# Mutating a nanobody against a bacterial cysteine methyltransferase

An exposed phenylalanine sits at the centre of this site on a bacterial cysteine methyltransferase, with an arginine one helical turn away. All structures and binding outcomes described here are computed predictions, and none comes from an assay.

Target sequence: MEESFFERAWDVVRQIPEGRVASYGQVARLMGAPRCARQVGFAMHASPGVAGGVPCHRVVFADGSLAPGFAFGGPGEQRRMLESEGVRFLPDGRVDMDACAWELGLVE

Starting nanobody: QLQLVESGGGLVQAGGSLRLSCTASGSSDEMGWFRQGPGKEREFVAYINVIGGSTYYADSVKGRFTISRDNAKNTLYLQMNSLKSEDTAVYYCAAPSATSPGFFVWGKGTRVTVSS

Folding the sequences together gives this model.
Amino acid sequence: MEESFFERAWDVVRQIPEGRVASYGQVARLMGAPRCARQVGFAMHASPGVAGGVPCHRVVFADGSLAPGFAFGGPGEQRRMLESEGVRFLPDGRVDMDACAWELGLVE
Amino acid sequence: QLQLVESGGGLVQAGGSLRLSCTASGSSDEMGWFRQGPGKEREFVAYINVIGGSTYYADSVKGRFTISRDNAKNTLYLQMNSLKSEDTAVYYCAAPSATSPGFFVWGKGTRVTVSS
Repeated sequence: MEESFFERAWDVVRQIPEGRVASYGQVARLMGAPRCARQVGFAMHASPGVAGGVPCHRVVFADGSLAPGFAFGGPGEQRRMLESEGVRFLPDGRVDMDACAWELGLVE
Repeated sequence: QLQLVESGGGLVQAGGSLRLSCTASGSSDEMGWFRQGPGKEREFVAYINVIGGSTYYADSVKGRFTISRDNAKNTLYLQMNSLKSEDTAVYYCAAPSATSPGFFVWGKGTRVTVSS
């Protein structure tokens, strides 16, 4: 049975450990669909969220900035959720990607 | 810059139907509908990839709503059937930013009110 793209994206996101984050592009690459970061963005907005077992708040932009607007209740809510999990932020409000980026699928 | 304009909202009785339209100033390979009900956060409704025609729906609307696109008119549609009071919301058309995968371009919204 084939899973939808959204379901495959959510499966990758479920693997992101508490205290770590992944970029949209990293999720796409781990799915085997490296050119599909925009579709990953839609999948995150379509997600059942933490209540449905998908920690989409752990997906951030590659530079560590957070999703704008209403996603996850907005960047303030996303930050609060990540901080409660031990994610460290830089003074400018971006995630400290050197400390907190999920290492699986990164080129080191 | 891509601009999106929604239309077709209105007052409809429960069980009724409505079709929303979203006219885009340019093309996007992916588009979707979101909605924001009173006192709620904006939530996903439906998605279409115009190249492959694949679609995805929120569970709350599956089987009742249909997303489609007229590529010649750069117009996205949402056919809403068997409407419920829970469908009352401002409906927004969305497309992903060309440069930032998690950032969306939004329309101004069109209001749908479903009366019992």

Numbering runs sequentially along each chain, without an antibody scheme. Every mutation is in the nanobody, and each trial is built on and compared with the best design so far.

## Trial 1: E30L/A98L/S100I

What do three larger hydrophobic residues, E30L/A98L/S100I, do in the first and third binding loops? The variant is expected to be a much weaker binder and is dropped. Originally, Glu30 rests against target Gln39 and Phe42, and Ala98 makes a backbone hydrogen bond to target Arg38. The new complex cannot be modelled reliably, so the cause is unclear.

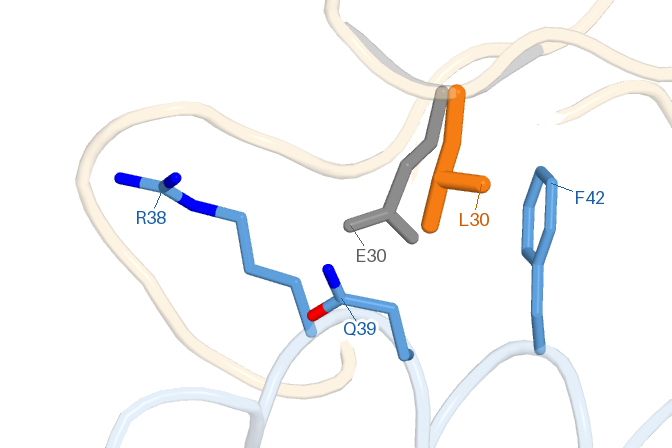
E30L beside target Arg38, Gln39 and Phe42, with the old side chain gray, the new one orange and target residues blue. Each close-up shows one of several predicted models, with close polar atoms joined by dashes; the text follows the consensus of the predictions, so the two can differ.

## Trial 2: E30L/S100I/G102A

What about E30L/S100I/G102A? This is expected to be a stronger binder, and all three mutations are kept. Leu30 lies against target Arg38 and Gln39. Replacing glancing contacts, Ile100 meets target Phe61, and Ala102 meets target Tyr24 and Phe61. Binder Asp29 gains a salt bridge to target Arg38, while Ala98 loses its hydrogen bond. Covering the aromatic rings plausibly helps, though no mutation is isolated.

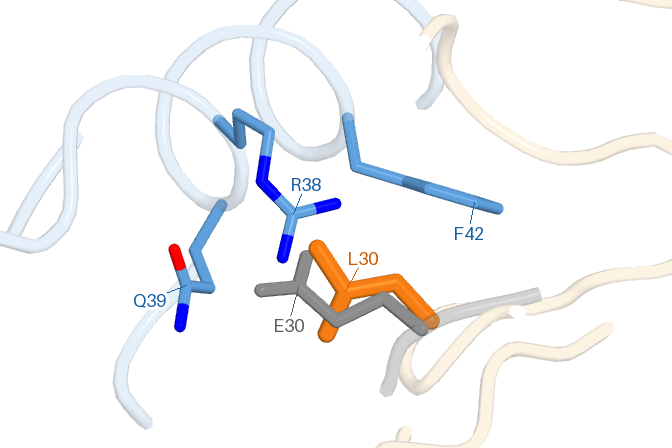
E30L with target Arg38, Gln39 and Phe42.

## Trial 3: Y56E/P96D/P101I

How does Y56E/P96D/P101I fare? A much stronger binder is expected, and it becomes the best design so far.

Tyr56, just past the second loop, lies against target Ser4, Phe6, Glu7 and Trp10. Glu56 instead hydrogen-bonds to target Ser4 and the backbone of Phe5 and Phe6. These two begin a helix, where free amide groups suit a carboxylate.

Asp96 trades proline's contact with target Phe42 for a salt bridge to Arg38, which binder Asp29 gives up. Ile101 keeps target Tyr24 and Ala37 and exchanges Phe61 for Arg38. Any of these changes may contribute.

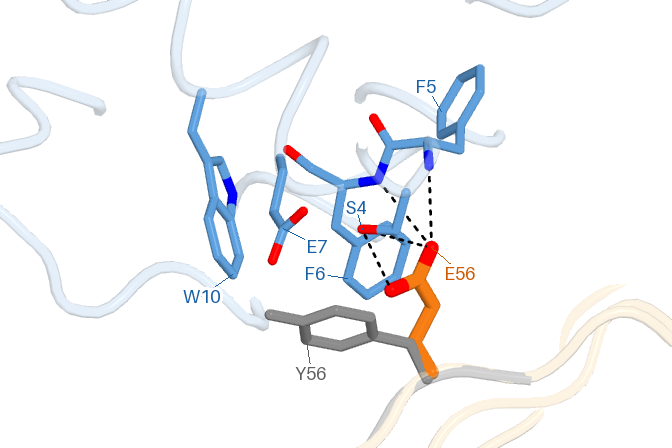
Y56E with target Ser4, Phe5, Phe6, Glu7 and Trp10.

## Trial 4: G32I/D96E/F104L

What follows from G32I/D96E/F104L? The design is expected to be a far weaker binder, with no dependable pose. Beforehand, Asp96 pairs with target Arg38, Phe104 contacts target Phe42 and His45, and Gly32 grazes that same Phe42. Isoleucine may not fit in the glycine's place.

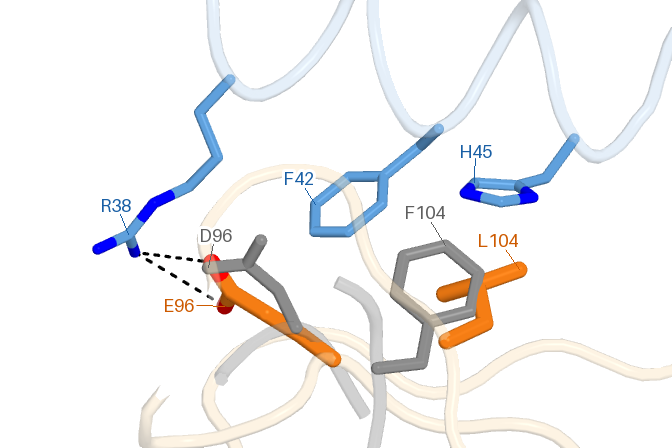
F104L and D96E with target Arg38, Phe42 and His45.

## Trial 5: L30I/D96S/F103R

Where does L30I/D96S/F103R lead? Again, a much weaker binder is expected, and its placement is uncertain. Serine cannot reproduce Asp96's salt bridge, but disturbing Leu30's packing or Phe103's contact with target Pro68 could also matter.

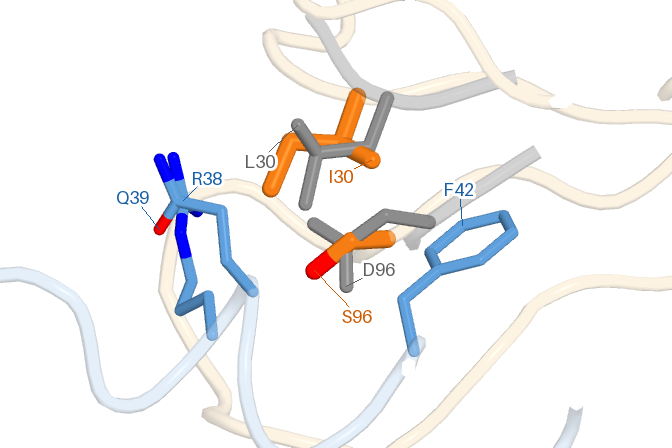
L30I and D96S with target Arg38, Gln39 and Phe42.

## Trial 6: A98D/F104L

What does A98D/F104L do in the third loop? The result is expected to be a stronger binder, and both mutations carry forward. Leu104 retains the contacts with target Phe42 and His45, and Asp98, like alanine, only brushes target Arg38. Binder Phe103 leaves target Pro68. These contacts do not explain the gain, although extra negative charge near the arginine might.

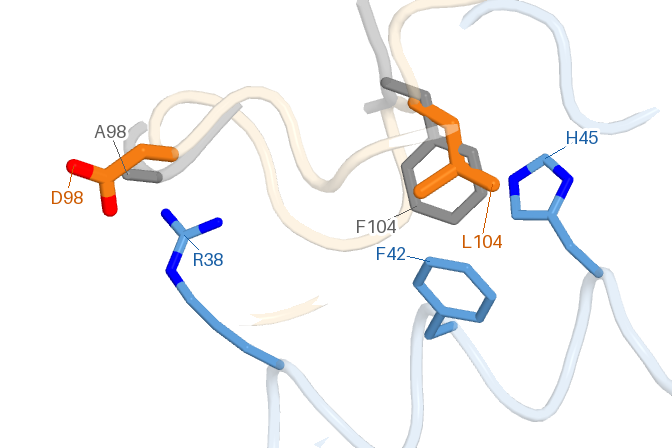
F104L and A98D with target Arg38, Phe42 and His45.

## Trial 7: L30E/E56Y/I101P

What if L30E/E56Y/I101P restores three starting residues? The expectation is a much weaker binder. Glu30 gains a hydrogen bond to target Gln39's backbone but stops touching Arg38. Tyr56 bonds to target Glu7 instead of the helix backbone, and Pro101 keeps only target Phe61, losing Tyr24, Ala37 and Arg38.

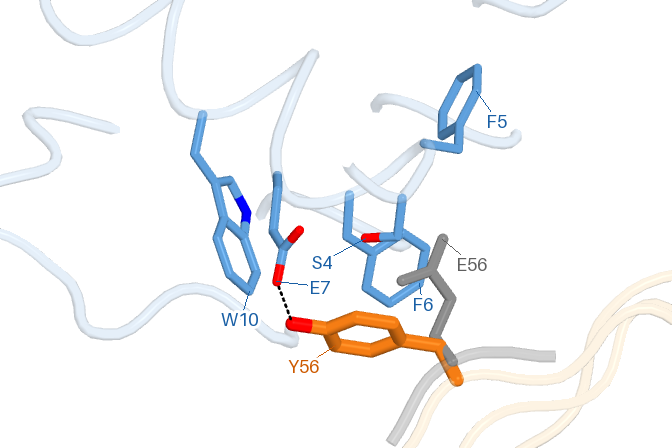
E56Y with target Ser4, Phe5, Phe6, Glu7 and Trp10.

## Trial 8: E56Y/I101P

And E56Y/I101P alone? It is expected to be a weaker binder. Glu56's backbone bonds disappear, Pro101 misses target Tyr24 and Ala37, and binder Thr99 loses its backbone bond to target Arg38. The setback is smaller than in trial 7, suggesting that leucine suits position 30 better than glutamate.

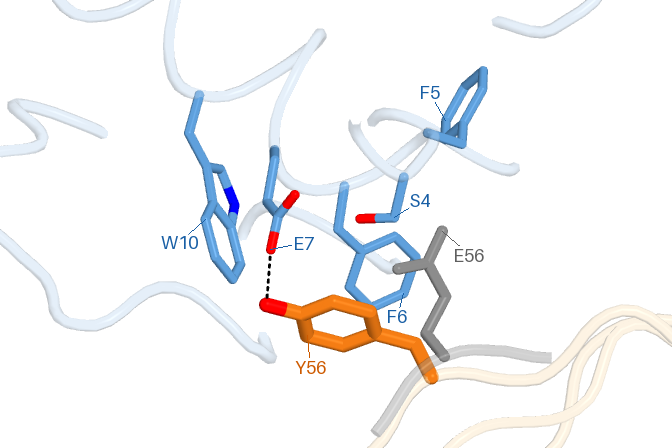
E56Y beside target Ser4, Phe5, Phe6, Glu7 and Trp10.

## Trial 9: E56Y/T99S/L104F

How does E56Y/T99S/L104F compare? A weaker binder is expected. Ser99 and Phe104 preserve their predecessors' contacts, while Ile101 slips off target Phe61. Tyr56 covers more of the target than glutamate, yet the lost backbone bonds may matter more. Reversing F104L could also contribute.

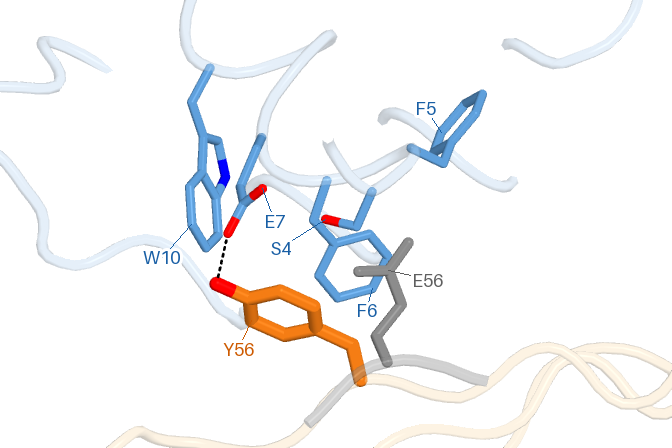
E56Y near target Ser4, Phe5, Phe6, Glu7 and Trp10.

## Trial 10: L30G/Y47H/L104T

What comes of the smaller side chains in L30G/Y47H/L104T? This variant is expected to be a far weaker binder and cannot be placed reliably. Leu30, Leu104 and Tyr47, just before the second loop, all contact target Phe42, so the mutations probably strip away its hydrophobic cover.

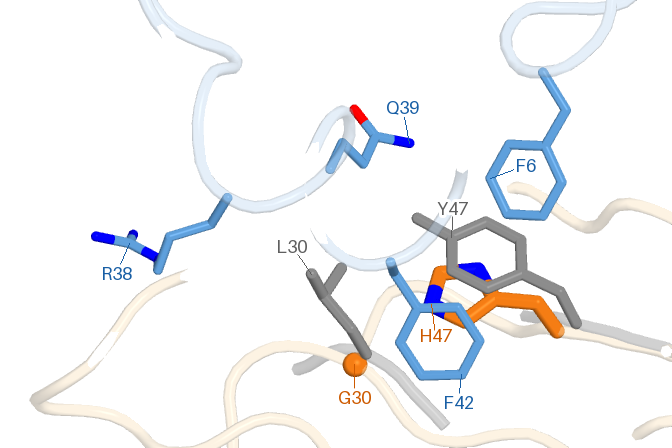
Y47H and L30G with target Phe6, Arg38, Gln39 and Phe42.

## Trial 11: Y47E/A94V/D96I

What is the effect of Y47E/A94V/D96I? A much weaker binder is expected, without a trustworthy pose. Glutamate would put a charge where Tyr47 meets target Phe6 and Phe42, and Ile96 cannot form a salt bridge. Valine adds bulk where Ala94 just reaches target Phe42.

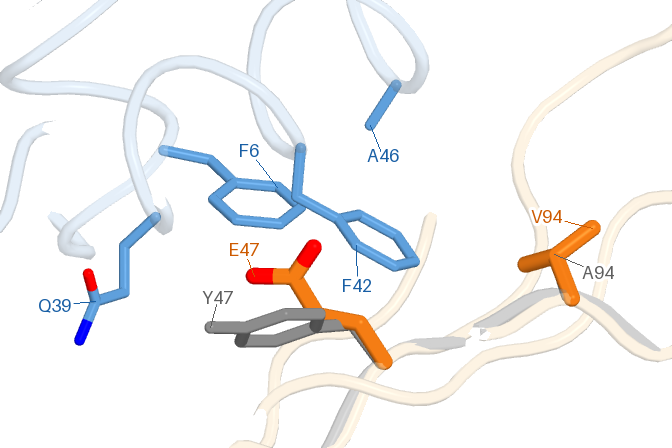
Y47E and A94V, laid onto the earlier design's pose, with target Phe6, Gln39, Phe42 and Ala46.

## Trial 12: E56Y/D96Q/A102G

How does E56Y/D96Q/A102G turn out? It is expected to be a much weaker binder. Glu56's backbone bonds go, neutral Gln96 only skims target Arg38, and Gly102 loses target Tyr24 and Gly41. Binder Asp29 regains its salt bridge to the arginine, apparently without making up the difference.

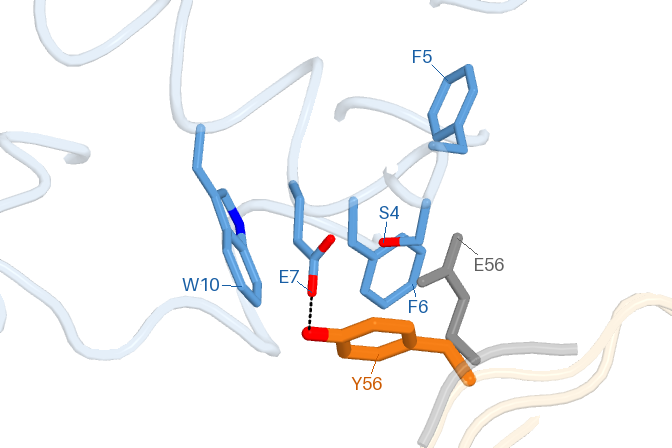
E56Y alongside target Ser4, Phe5, Phe6, Glu7 and Trp10.

## Trial 13: Y47P/E56D/I101L

What happens with Y47P/E56D/I101L? The expected result is a far weaker binder. Pro47 loses target Phe42 and may distort its own strand. Asp56 reaches target Ser4 but makes no bonds to the helix backbone, suggesting that length matters as well as charge. Leu101 keeps isoleucine's partners, although Ile100 loses target Phe61.

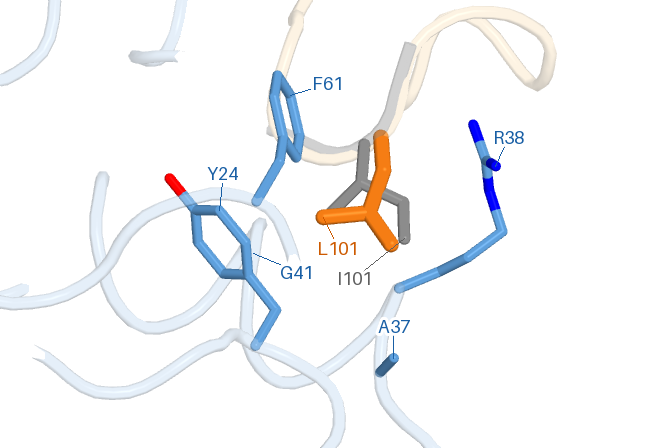
I101L with target Tyr24, Ala37, Arg38, Gly41 and Phe61.

## Trial 14: L30Y/Y47V/A102G

What does L30Y/Y47V/A102G bring? This too is expected to be a much weaker binder. Tyr30 hydrogen-bonds to target Gln39 but leaves Arg38, and Val47 meets target Phe6 and Phe42 with a smaller side chain. Gly102 loses target Tyr24 and Gly41, and both neighbouring isoleucines shed contacts. Poorer packing may outweigh the new hydrogen bonds.

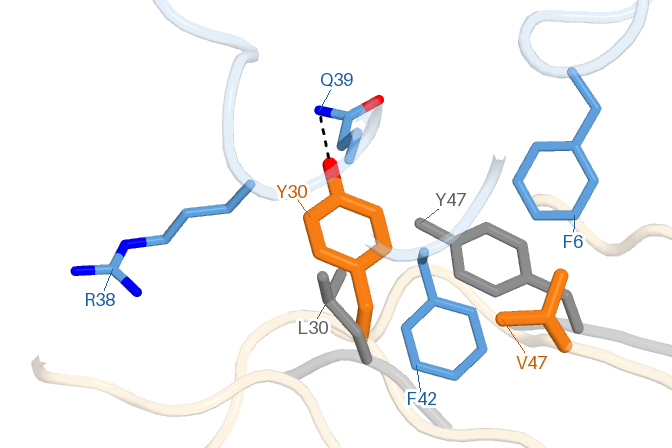
L30Y and Y47V with target Phe6, Arg38, Gln39 and Phe42.

## Trial 15: E56Y/D98L/I100N

Where does E56Y/D98L/I100N leave the design? It is expected to be a weaker binder. Asn100 lacks isoleucine's close fit against target Phe61 and Pro68, Leu98 removes a negative charge near target Arg38, and Tyr56 again forgoes the backbone bonds. Their separate effects are unknown.

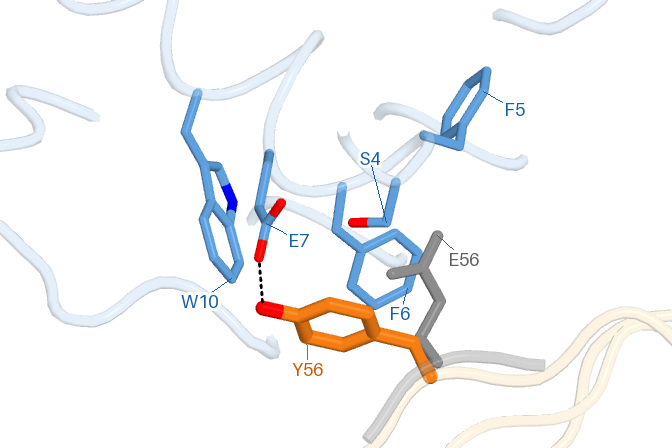
E56Y next to target Ser4, Phe5, Phe6, Glu7 and Trp10.

## Trial 16: L30N/Y47F/I101A

How does L30N/Y47F/I101A perform? A much weaker binder is expected. Asn30 retains only target Phe42, and Ala101 scarcely reaches target Arg38 and Phe61. Phe47 keeps tyrosine's partners and adds target Gln39, so lost packing at positions 30 and 101 is the likelier cause.

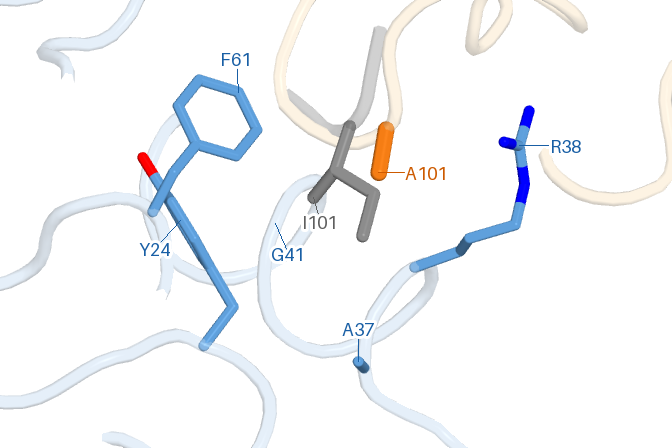
I101A with target Tyr24, Ala37, Arg38, Gly41 and Phe61.

## What this target wants from a binder

The best design overall comes from trial 6 and carries E30L/Y56E/P96D/A98D/S100I/P101I/G102A/F104L. It is expected to be a much stronger binder than the starting nanobody, and its interface is modelled with confidence.

Final sequence: QLQLVESGGGLVQAGGSLRLSCTASGSSDLMGWFRQGPGKEREFVAYINVIGGSTEYADSVKGRFTISRDNAKNTLYLQMNSLKSEDTAVYYCAADSDTIIAFLVWGKGTRVTVSS

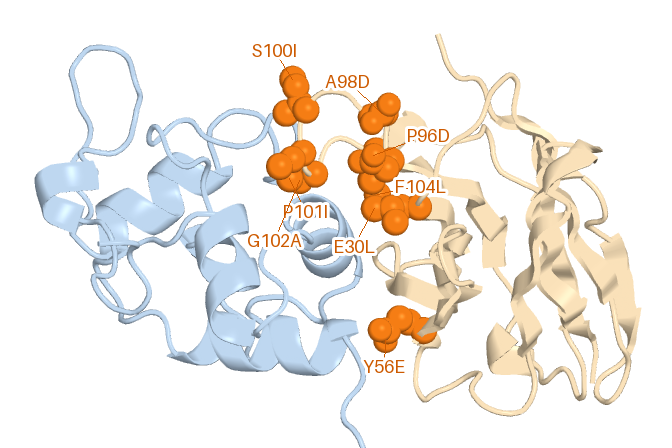
The whole final complex, with the target pale blue, the binder pale orange and side chains that differ from the start as orange spheres.

The predictions favor two acidic anchors on the binder: Glu56, long enough to reach the backbone of target Phe5 and Phe6, and Asp96, paired with target Arg38. Asp98 may add attraction nearby.

They also favor hydrophobic cover for target Phe42 from binder Leu30, Phe34, Tyr47 and Leu104. In the third loop, Ile100, Ile101 and the small Ala102 fit the target patch around Tyr24, Ala37 and Phe61.

The predictions disfavor designs that remove the charge at binder position 96, put tyrosine or aspartate at 56, give up the six-membered ring at 47, or place small or polar residues at 30, 100 and 101. Because the mutations come in groups, these preferences for individual positions remain inferences.